A small protein binder against a bacterial DUF4279 domain

A phenylalanine on an open loop, with aspartates close by on both sides, is the most distinctive feature of this site on a bacterial DUF4279 domain-containing protein. Beside it runs a strand carrying a second exposed phenylalanine. All structures and outcomes here are computed, not measured: each verdict reflects how a structure prediction model judged the interface.

Target: MEQVTDEYVLAAYADGSDLHDVAPALREAFGHFLASGWSAGTHAVLVDSQFPPDPSFPDYLPQWDLGLSLGLDQAISSPERLGEVDSLVSFLRDLSRRTGREFVLFMCFRSHPELQEHLCFVGDNEIDLGWLRDAILRLAARARGA
Starting binder: MEFEDDDFIVDVTLRDEGDLVEARAHVESKDGKRKKLIRMRRRKAEYPSDEALARSVFENAVFMMR

The two are predicted to dock like this:
Amino acid sequence: MEQVTDEYVLAAYADGSDLHDVAPALREAFGHFLASGWSAGTHAVLVDSQFPPDPSFPDYLPQWDLGLSLGLDQAISSPERLGEVDSLVSFLRDLSRRTGREFVLFMCFRSHPELQEHLCFVGDNEIDLGWLRDAILRLAARARGA
Amino acid sequence: MEFEDDDFIVDVTLRDEGDLVEARAHVESKDGKRKKLIRMRRRKAEYPSDEALARSVFENAVFMMR
């Protein structure tokens, strides 16, 4: 019997809910990133899910989850694989320049993407990559064993 | 709930969803140049109070803004 394991992931989604004019460019770019490979984990997928606004929250915007969900199971065993986070950030900064959009980095269990541990925005801002890699490793280790 | 540090003012609104709480952090820099809305969900049981939960959201939000 195969055991189902709830995997902790690094997610990178476009910020905001009105993505219609950039979505094709985002999908294409994310697809190319995925095709180049992700070795920090075995899971790496494009997320593209739209949700209507919830009328019980009059100021609740529609939600569009458009981005990457990237597994970390190999990085827990081999922390040097978190060097790929630098490549992810560089990719997102370039994509931000091309599209005018920012990206949210967060972590969550793959089966519970609503329970997000937010890390940072990625756009034209400066990011401490050492801190980011350490935070990712610490959170992934906590999720695995607490 | 309103929180503040040297650079940011954050209003955190919580909505009880049973086991979960949805938090909305409206972040504004004191220089008036940056505003963000950050939406998070948290497990209620992981926090001793709504205030502790909201403070965790505040700390996360201001860190993201830097």

The loop residue is target Phe57, near Asp54 and Asp59; the strand runs from Glu117 to Phe121. The 66-residue starting binder met the loop with Arg15 and Arg24, and the strand with its own fourth strand and its helix. There, binder Lys36 formed salt bridges with target Asp15 and Glu102, while Met64 packed against His118, Cys120 and Phe121. Each step below was compared with the reference, the best design so far.

The first step combined E17Q, on the second strand, with F63S, on the helix. Glu17 had no steady target contact; Phe63 packed against target Trp131. The modelled interface improved, and the pair became the reference. Neither new residue held a steady contact, but binder Arg39 gained a side-chain hydrogen bond to the backbone of target Pro62 and a backbone one to His118. These may have outweighed the lost Trp131 contact.

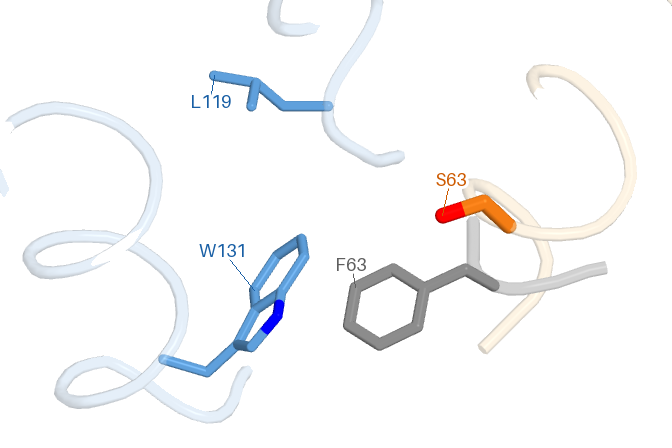
Close-up of F63S near target Leu119 and Trp131, with the old side chain gray, the new one orange and the target's residues blue. Throughout, dashed lines are the polar contacts of just the one model drawn; the text counts only contacts that most of the models share.

Next came L14Y, on the second strand, and R43F, on the fourth. Leu14 only grazed target Phe57, whereas Arg43 formed a salt bridge with Glu114 and packed on Leu115. The pair was a poorer predicted binder, and the reference stayed. Phe43 kept Leu115 but, being uncharged, could not replace the salt bridge, a likely reason for the loss.

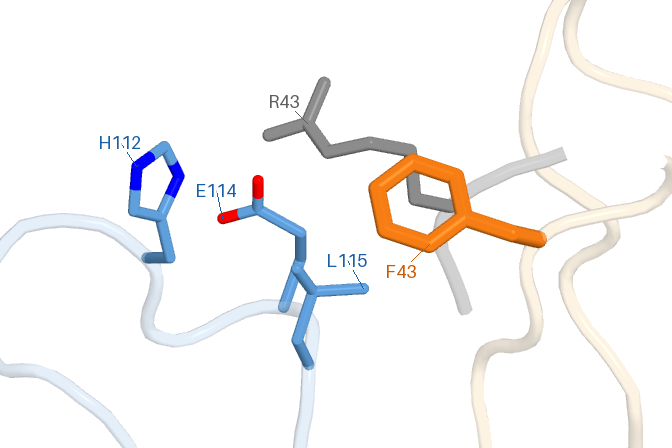
Close-up of R43F with target His112, Glu114 and Leu115.

L20N and E22K then changed the third strand. Leu20 packed on target Glu114; Glu22 packed on Phe57 while sitting uncomfortably near the like-charged Asp54. The edits were predicted to destabilize the complex severely and were dropped. The model found no dependable placement, so new contacts cannot be read. Charge alone would have favored lysine near Asp54, so it does not explain the result.

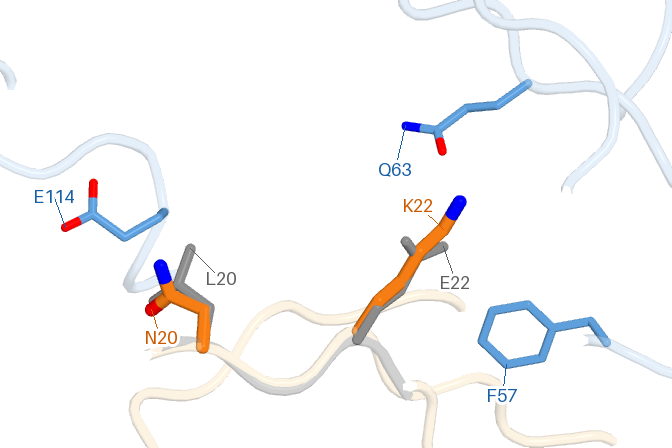
Close-up of E22K and L20N, the variant laid onto the earlier design's pose, with target Phe57, Gln63 and Glu114.

The following step paired R41Q with R43Q on the fourth strand. Arg41 packed on target Glu114, and Arg43 still had its salt bridge there and its contact with Leu115. The modelled interaction got weaker, so the reference held. Gln41 kept its contact, but Gln43 merely grazed Leu115, and Leu20 lost Glu114. Neutral glutamine cannot form the salt bridge, which probably contributed.

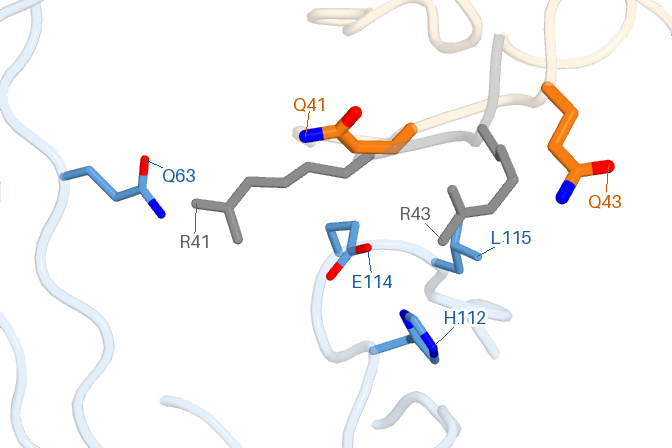
Close-up of R41Q and R43Q with target Gln63, His112, Glu114 and Leu115.

Position 41 changed again in R41T, joined by N60H on the helix. Arg41 packed on target Glu114, and the Asn60 side chain hydrogen-bonded to the backbone of His118. The modelled interface improved greatly, and both edits were carried forward. The pose shifted: Thr41 packed on Leu115 and hydrogen-bonded with Gln116 and Glu117, while His60 kept the bond to His118's backbone. Arg39 now bonded to the backbones of Glu114 and His118. A small, polar threonine plausibly suits such close strand contact, though the two edits were not separated.

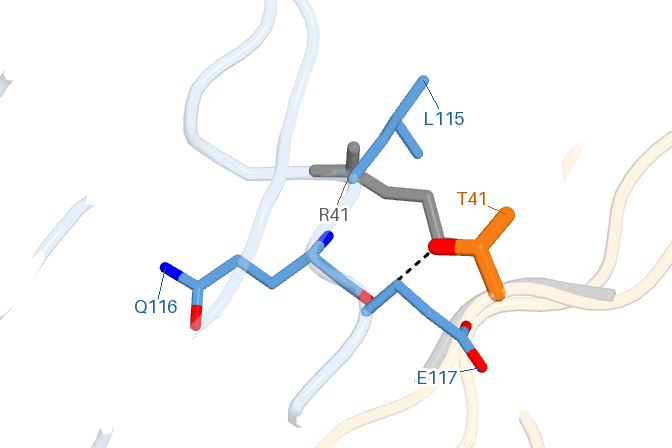
Close-up of R41T, the old binder laid onto the new pose, with target Leu115, Gln116 and Glu117.

I38H and M64Q addressed the greasy center. Ile38, on the fourth strand, packed on target His118 and Phe121; Met64, on the helix, covered His118, Leu119, Cys120 and Phe121. Together they were expected to hurt binding badly, and the reference was kept. No trustworthy pose emerged. Both edits put polar groups where hydrophobic ones had packed, a likely cause.

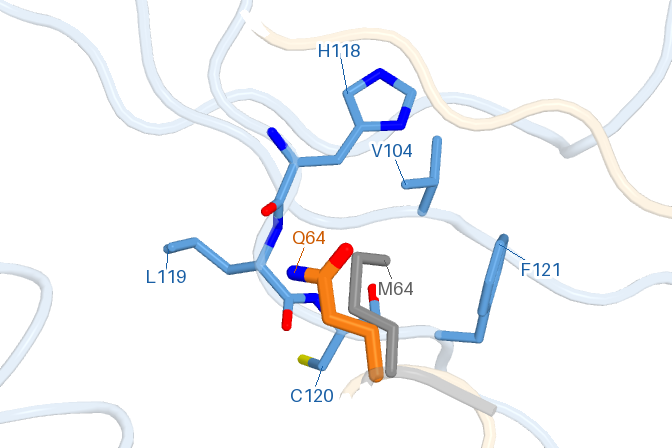
Close-up of M64Q, the variant laid onto the earlier design's pose, with target Val104, His118, Leu119, Cys120 and Phe121.

A milder change at the same helix position, M64L, came with R34K on the fourth strand. Met64 had the four contacts just described; Arg34 only grazed target Glu102. The modelled interface deteriorated, though less drastically, and the edits were not kept. Leu64 held His118 and Leu119 but lost Cys120 and Phe121, perhaps because its side chain is shorter. Lys34 made no steady contact.

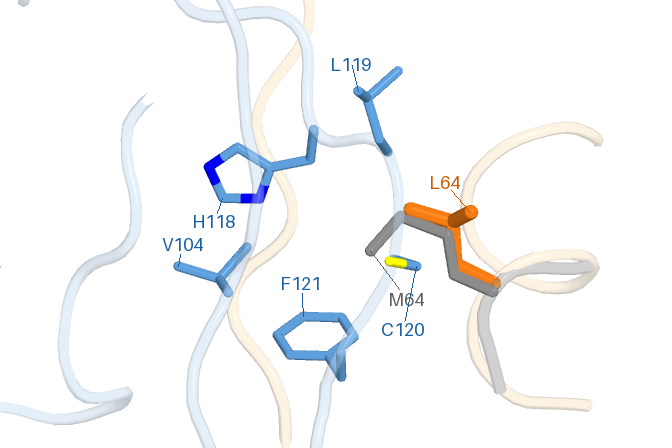
Close-up of M64L with target Val104, His118, Leu119, Cys120 and Phe121.

M64Y was then tried with R39N. Met64 still covered its four target residues, and Arg39 packed on Gln116 and His118 and hydrogen-bonded to the backbones of Glu114 and His118. The result was a far poorer predicted binder, so the reference stood. Again the pose was unreliable. Tyrosine is bulkier than methionine and asparagine shorter than arginine; either mismatch could be responsible.

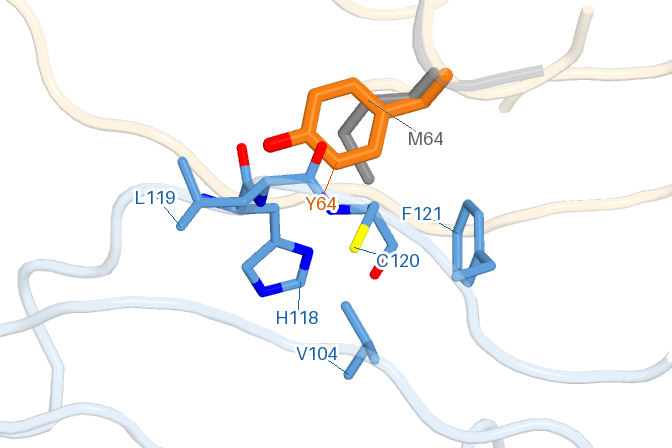
Close-up of M64Y, the variant laid onto the earlier design's pose, with target Val104, His118, Leu119, Cys120 and Phe121.

E22R and K36G followed. Glu22 packed on target Phe57, while Lys36 held its salt bridges with Asp15 and Glu102 and packed on Phe121. The edits were predicted to destabilize the complex strongly and went no further. The binder docked differently: Arg22 paired with Asp18 but lay near the like-charged Arg101, and Gly36 only brushed Gln116. Glycine has no side chain to replace lysine's contacts, probably a large part of the damage.

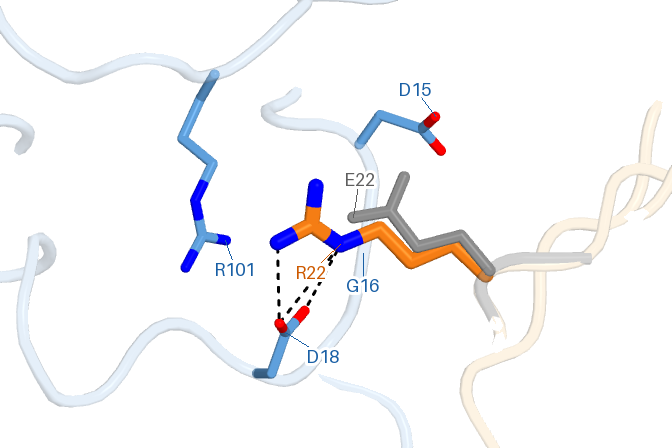
Close-up of E22R, the old binder laid onto the new pose, with target Asp15, Gly16, Asp18 and Arg101.

The next pair was T13A, on the second strand, and L37I, on the fourth. Thr13 packed on target Phe57 and Pro58; Leu37 lightly touched Asp59, His118 and Phe121. The modelled interaction was essentially unchanged, and the reference remained. Ala13 kept Phe57, and Ile37 kept its light touches on Asp59 and His118. Both replacements were small or similar nonpolar residues, consistent with the flat result.

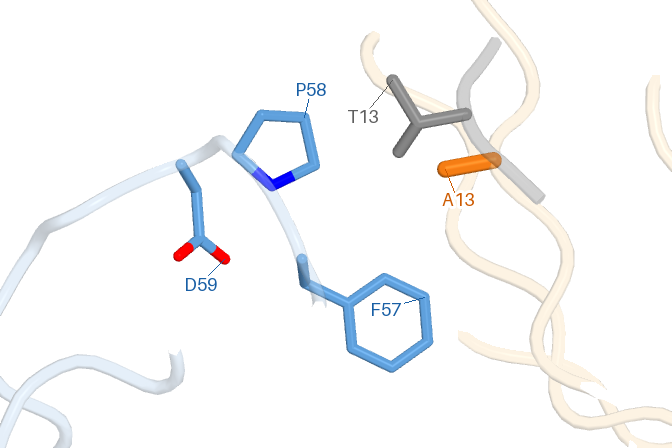
Close-up of T13A with target Phe57, Pro58 and Asp59.

On the third strand, R24L and H26Y were combined. Arg24 packed on target Phe57 and formed a salt bridge with Asp59; His26 also hydrogen-bonded to Asp59. The pair was expected neither to help nor to hurt appreciably, so the reference stayed. Leu24 retained Phe57, and Tyr26 packed on Tyr60 instead. These nonpolar and aromatic contacts may have offset the lost polar ones.

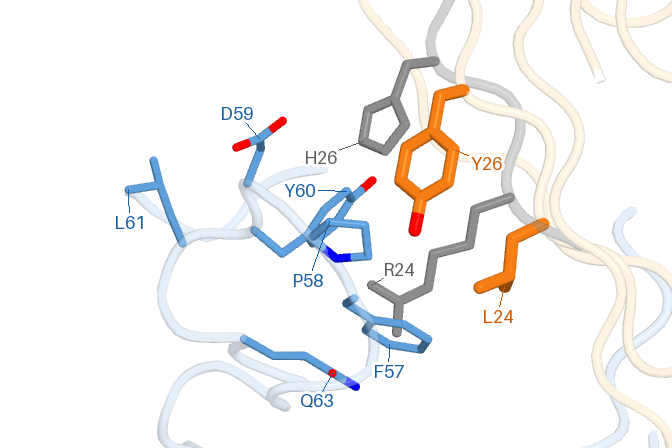
Close-up of R24L and H26Y with target Phe57, Pro58, Asp59, Tyr60, Leu61 and Gln63.

R42E, on the fourth strand, was tested with M65A on the helix. Arg42 formed a salt bridge with target Glu117; Met65 only grazed Phe121. The complex was predicted to be less stable, and the reference was retained. Glu42 now faced Glu117 with like charge, a plausible reason, even though Arg34 gained a salt bridge with Glu102. Ala65 touched nothing steadily.

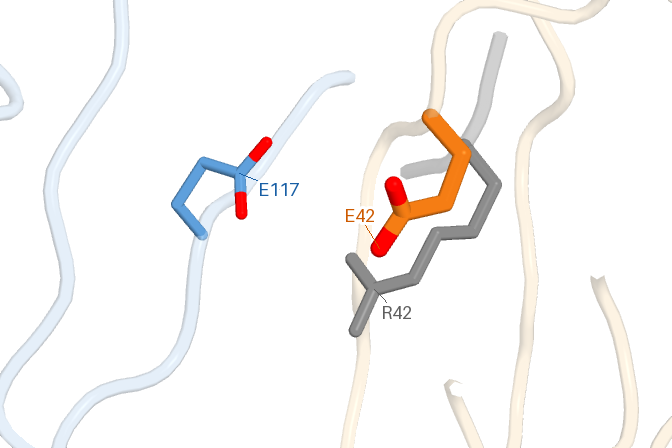
Close-up of R42E with target Glu117.

V12I and L14Y altered the second strand, where neither Val12 nor Leu14 had a steady target contact. The pair was a better predicted binder and became the reference. Ile12 and Tyr14 still made no steady contact, and Glu22 and Ile38 even lost some packing, so the contacts do not explain the gain.

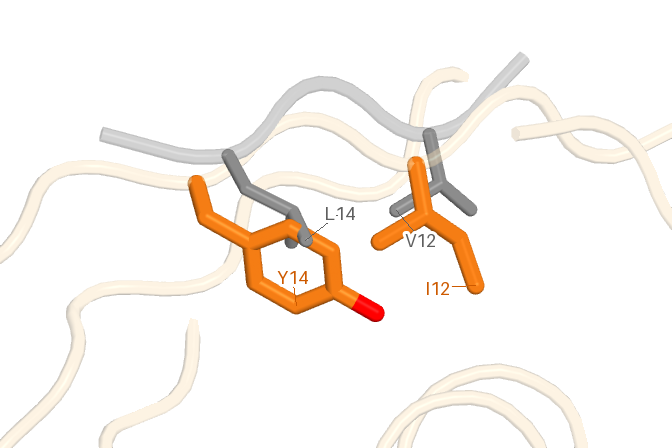
Close-up of V12I and L14Y, with no target residue close enough to be drawn.

R24D and H60E came next. Arg24 packed on target Phe57, and His60 hydrogen-bonded to the backbone of His118. The modelled interface deteriorated sharply, and both edits were left behind. Asp24 barely met Phe57. Glu60 kept the backbone bond and added contacts with His118, but sat near Glu117; repulsion there may have contributed. The pose shifted, and Arg39 lost its bond to Glu114.

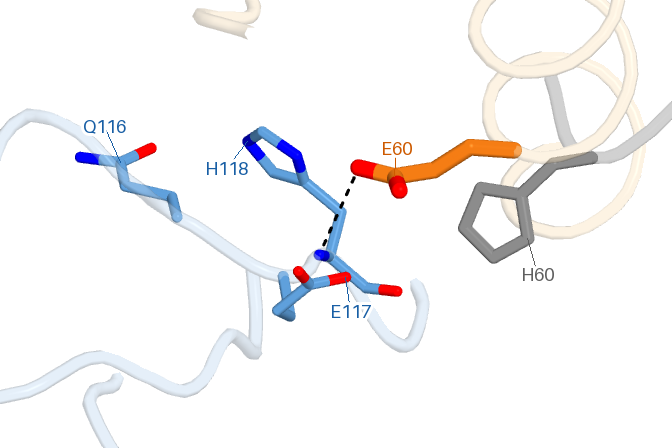
Close-up of H60E with target Gln116, Glu117 and His118.

R15M and R42A removed two arginines. Arg15 packed on target Phe57, and Arg42 held its salt bridge with Glu117. The modelled interaction became much weaker, leaving the reference in place. Neither replacement made a steady contact, and the shifted pose cost Thr41 a backbone bond with Gln116. Uncharged alanine cannot pair with Glu117, one probable factor.

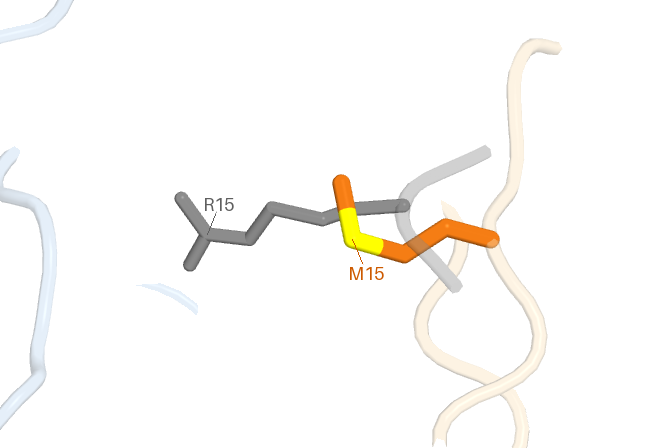
Close-up of R15M, the old binder laid onto the new pose, with no target residue close enough to be drawn.

K36L and T41R both fell on the fourth strand. Lys36 bridged target Asp15 and Glu102 and packed on Phe121; Thr41 hydrogen-bonded with Gln116 and Glu117. The edits were expected to hurt binding severely, and the reference was unchanged. No reliable pose was found. Leucine lacks the charge to pair with the two acids, which may explain part of the loss.

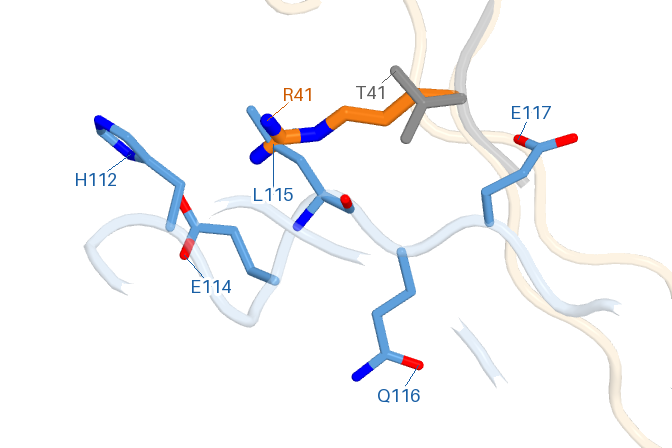
Close-up of T41R, the variant laid onto the earlier design's pose, with target His112, Glu114, Leu115, Gln116 and Glu117.

The best design therefore carries E17Q, F63S, R41T, N60H, V12I and L14Y, and is a far better predicted binder than the starting one.

Best design: MEFEDDDFIVDITYRDQGDLVEARAHVESKDGKRKKLIRMTRRKAEYPSDEALARSVFEHAVSMMR

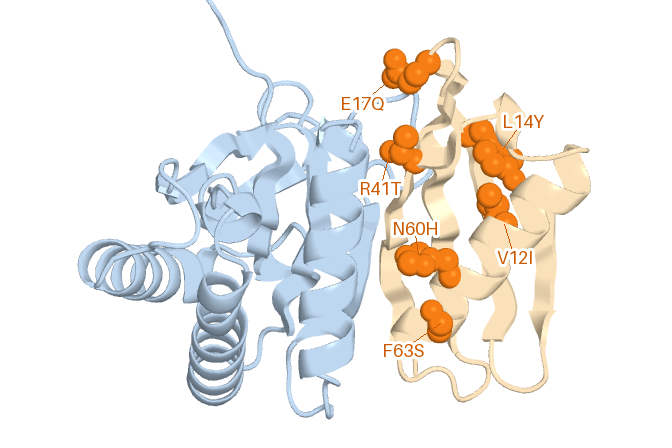
The whole final complex, target pale blue and binder pale orange, with side chains that differ from the start as orange spheres.

The predictions favor a binder that matches this target's acids with positive charge and its exposed strand with a snug, mostly nonpolar surface. Lys36 serves Asp15, Glu102 and Phe121; both glycine and leucine there accompanied severe losses. Arg42 suits Glu117, where alanine and glutamate both fared worse. At position 64, methionine outdid glutamine, leucine and tyrosine, favoring a long, flexible, nonpolar side chain. Thr41 and Arg39 support the strand pairing, and position 60 favors a neutral hydrogen-bonding residue such as histidine over glutamate. Near Phe57, Arg15 and Arg24 provide packing; leucine at 24 was tolerated, but aspartate came with a large loss. Positive charge is no universal remedy, since lysine and arginine at 22 both appeared in failing pairs. Polar replacements in the nonpolar center and added acids near Glu117 are best avoided. Every edit was tested in a pair, so these preferences remain inferences about positions, not proof of any single residue's effect.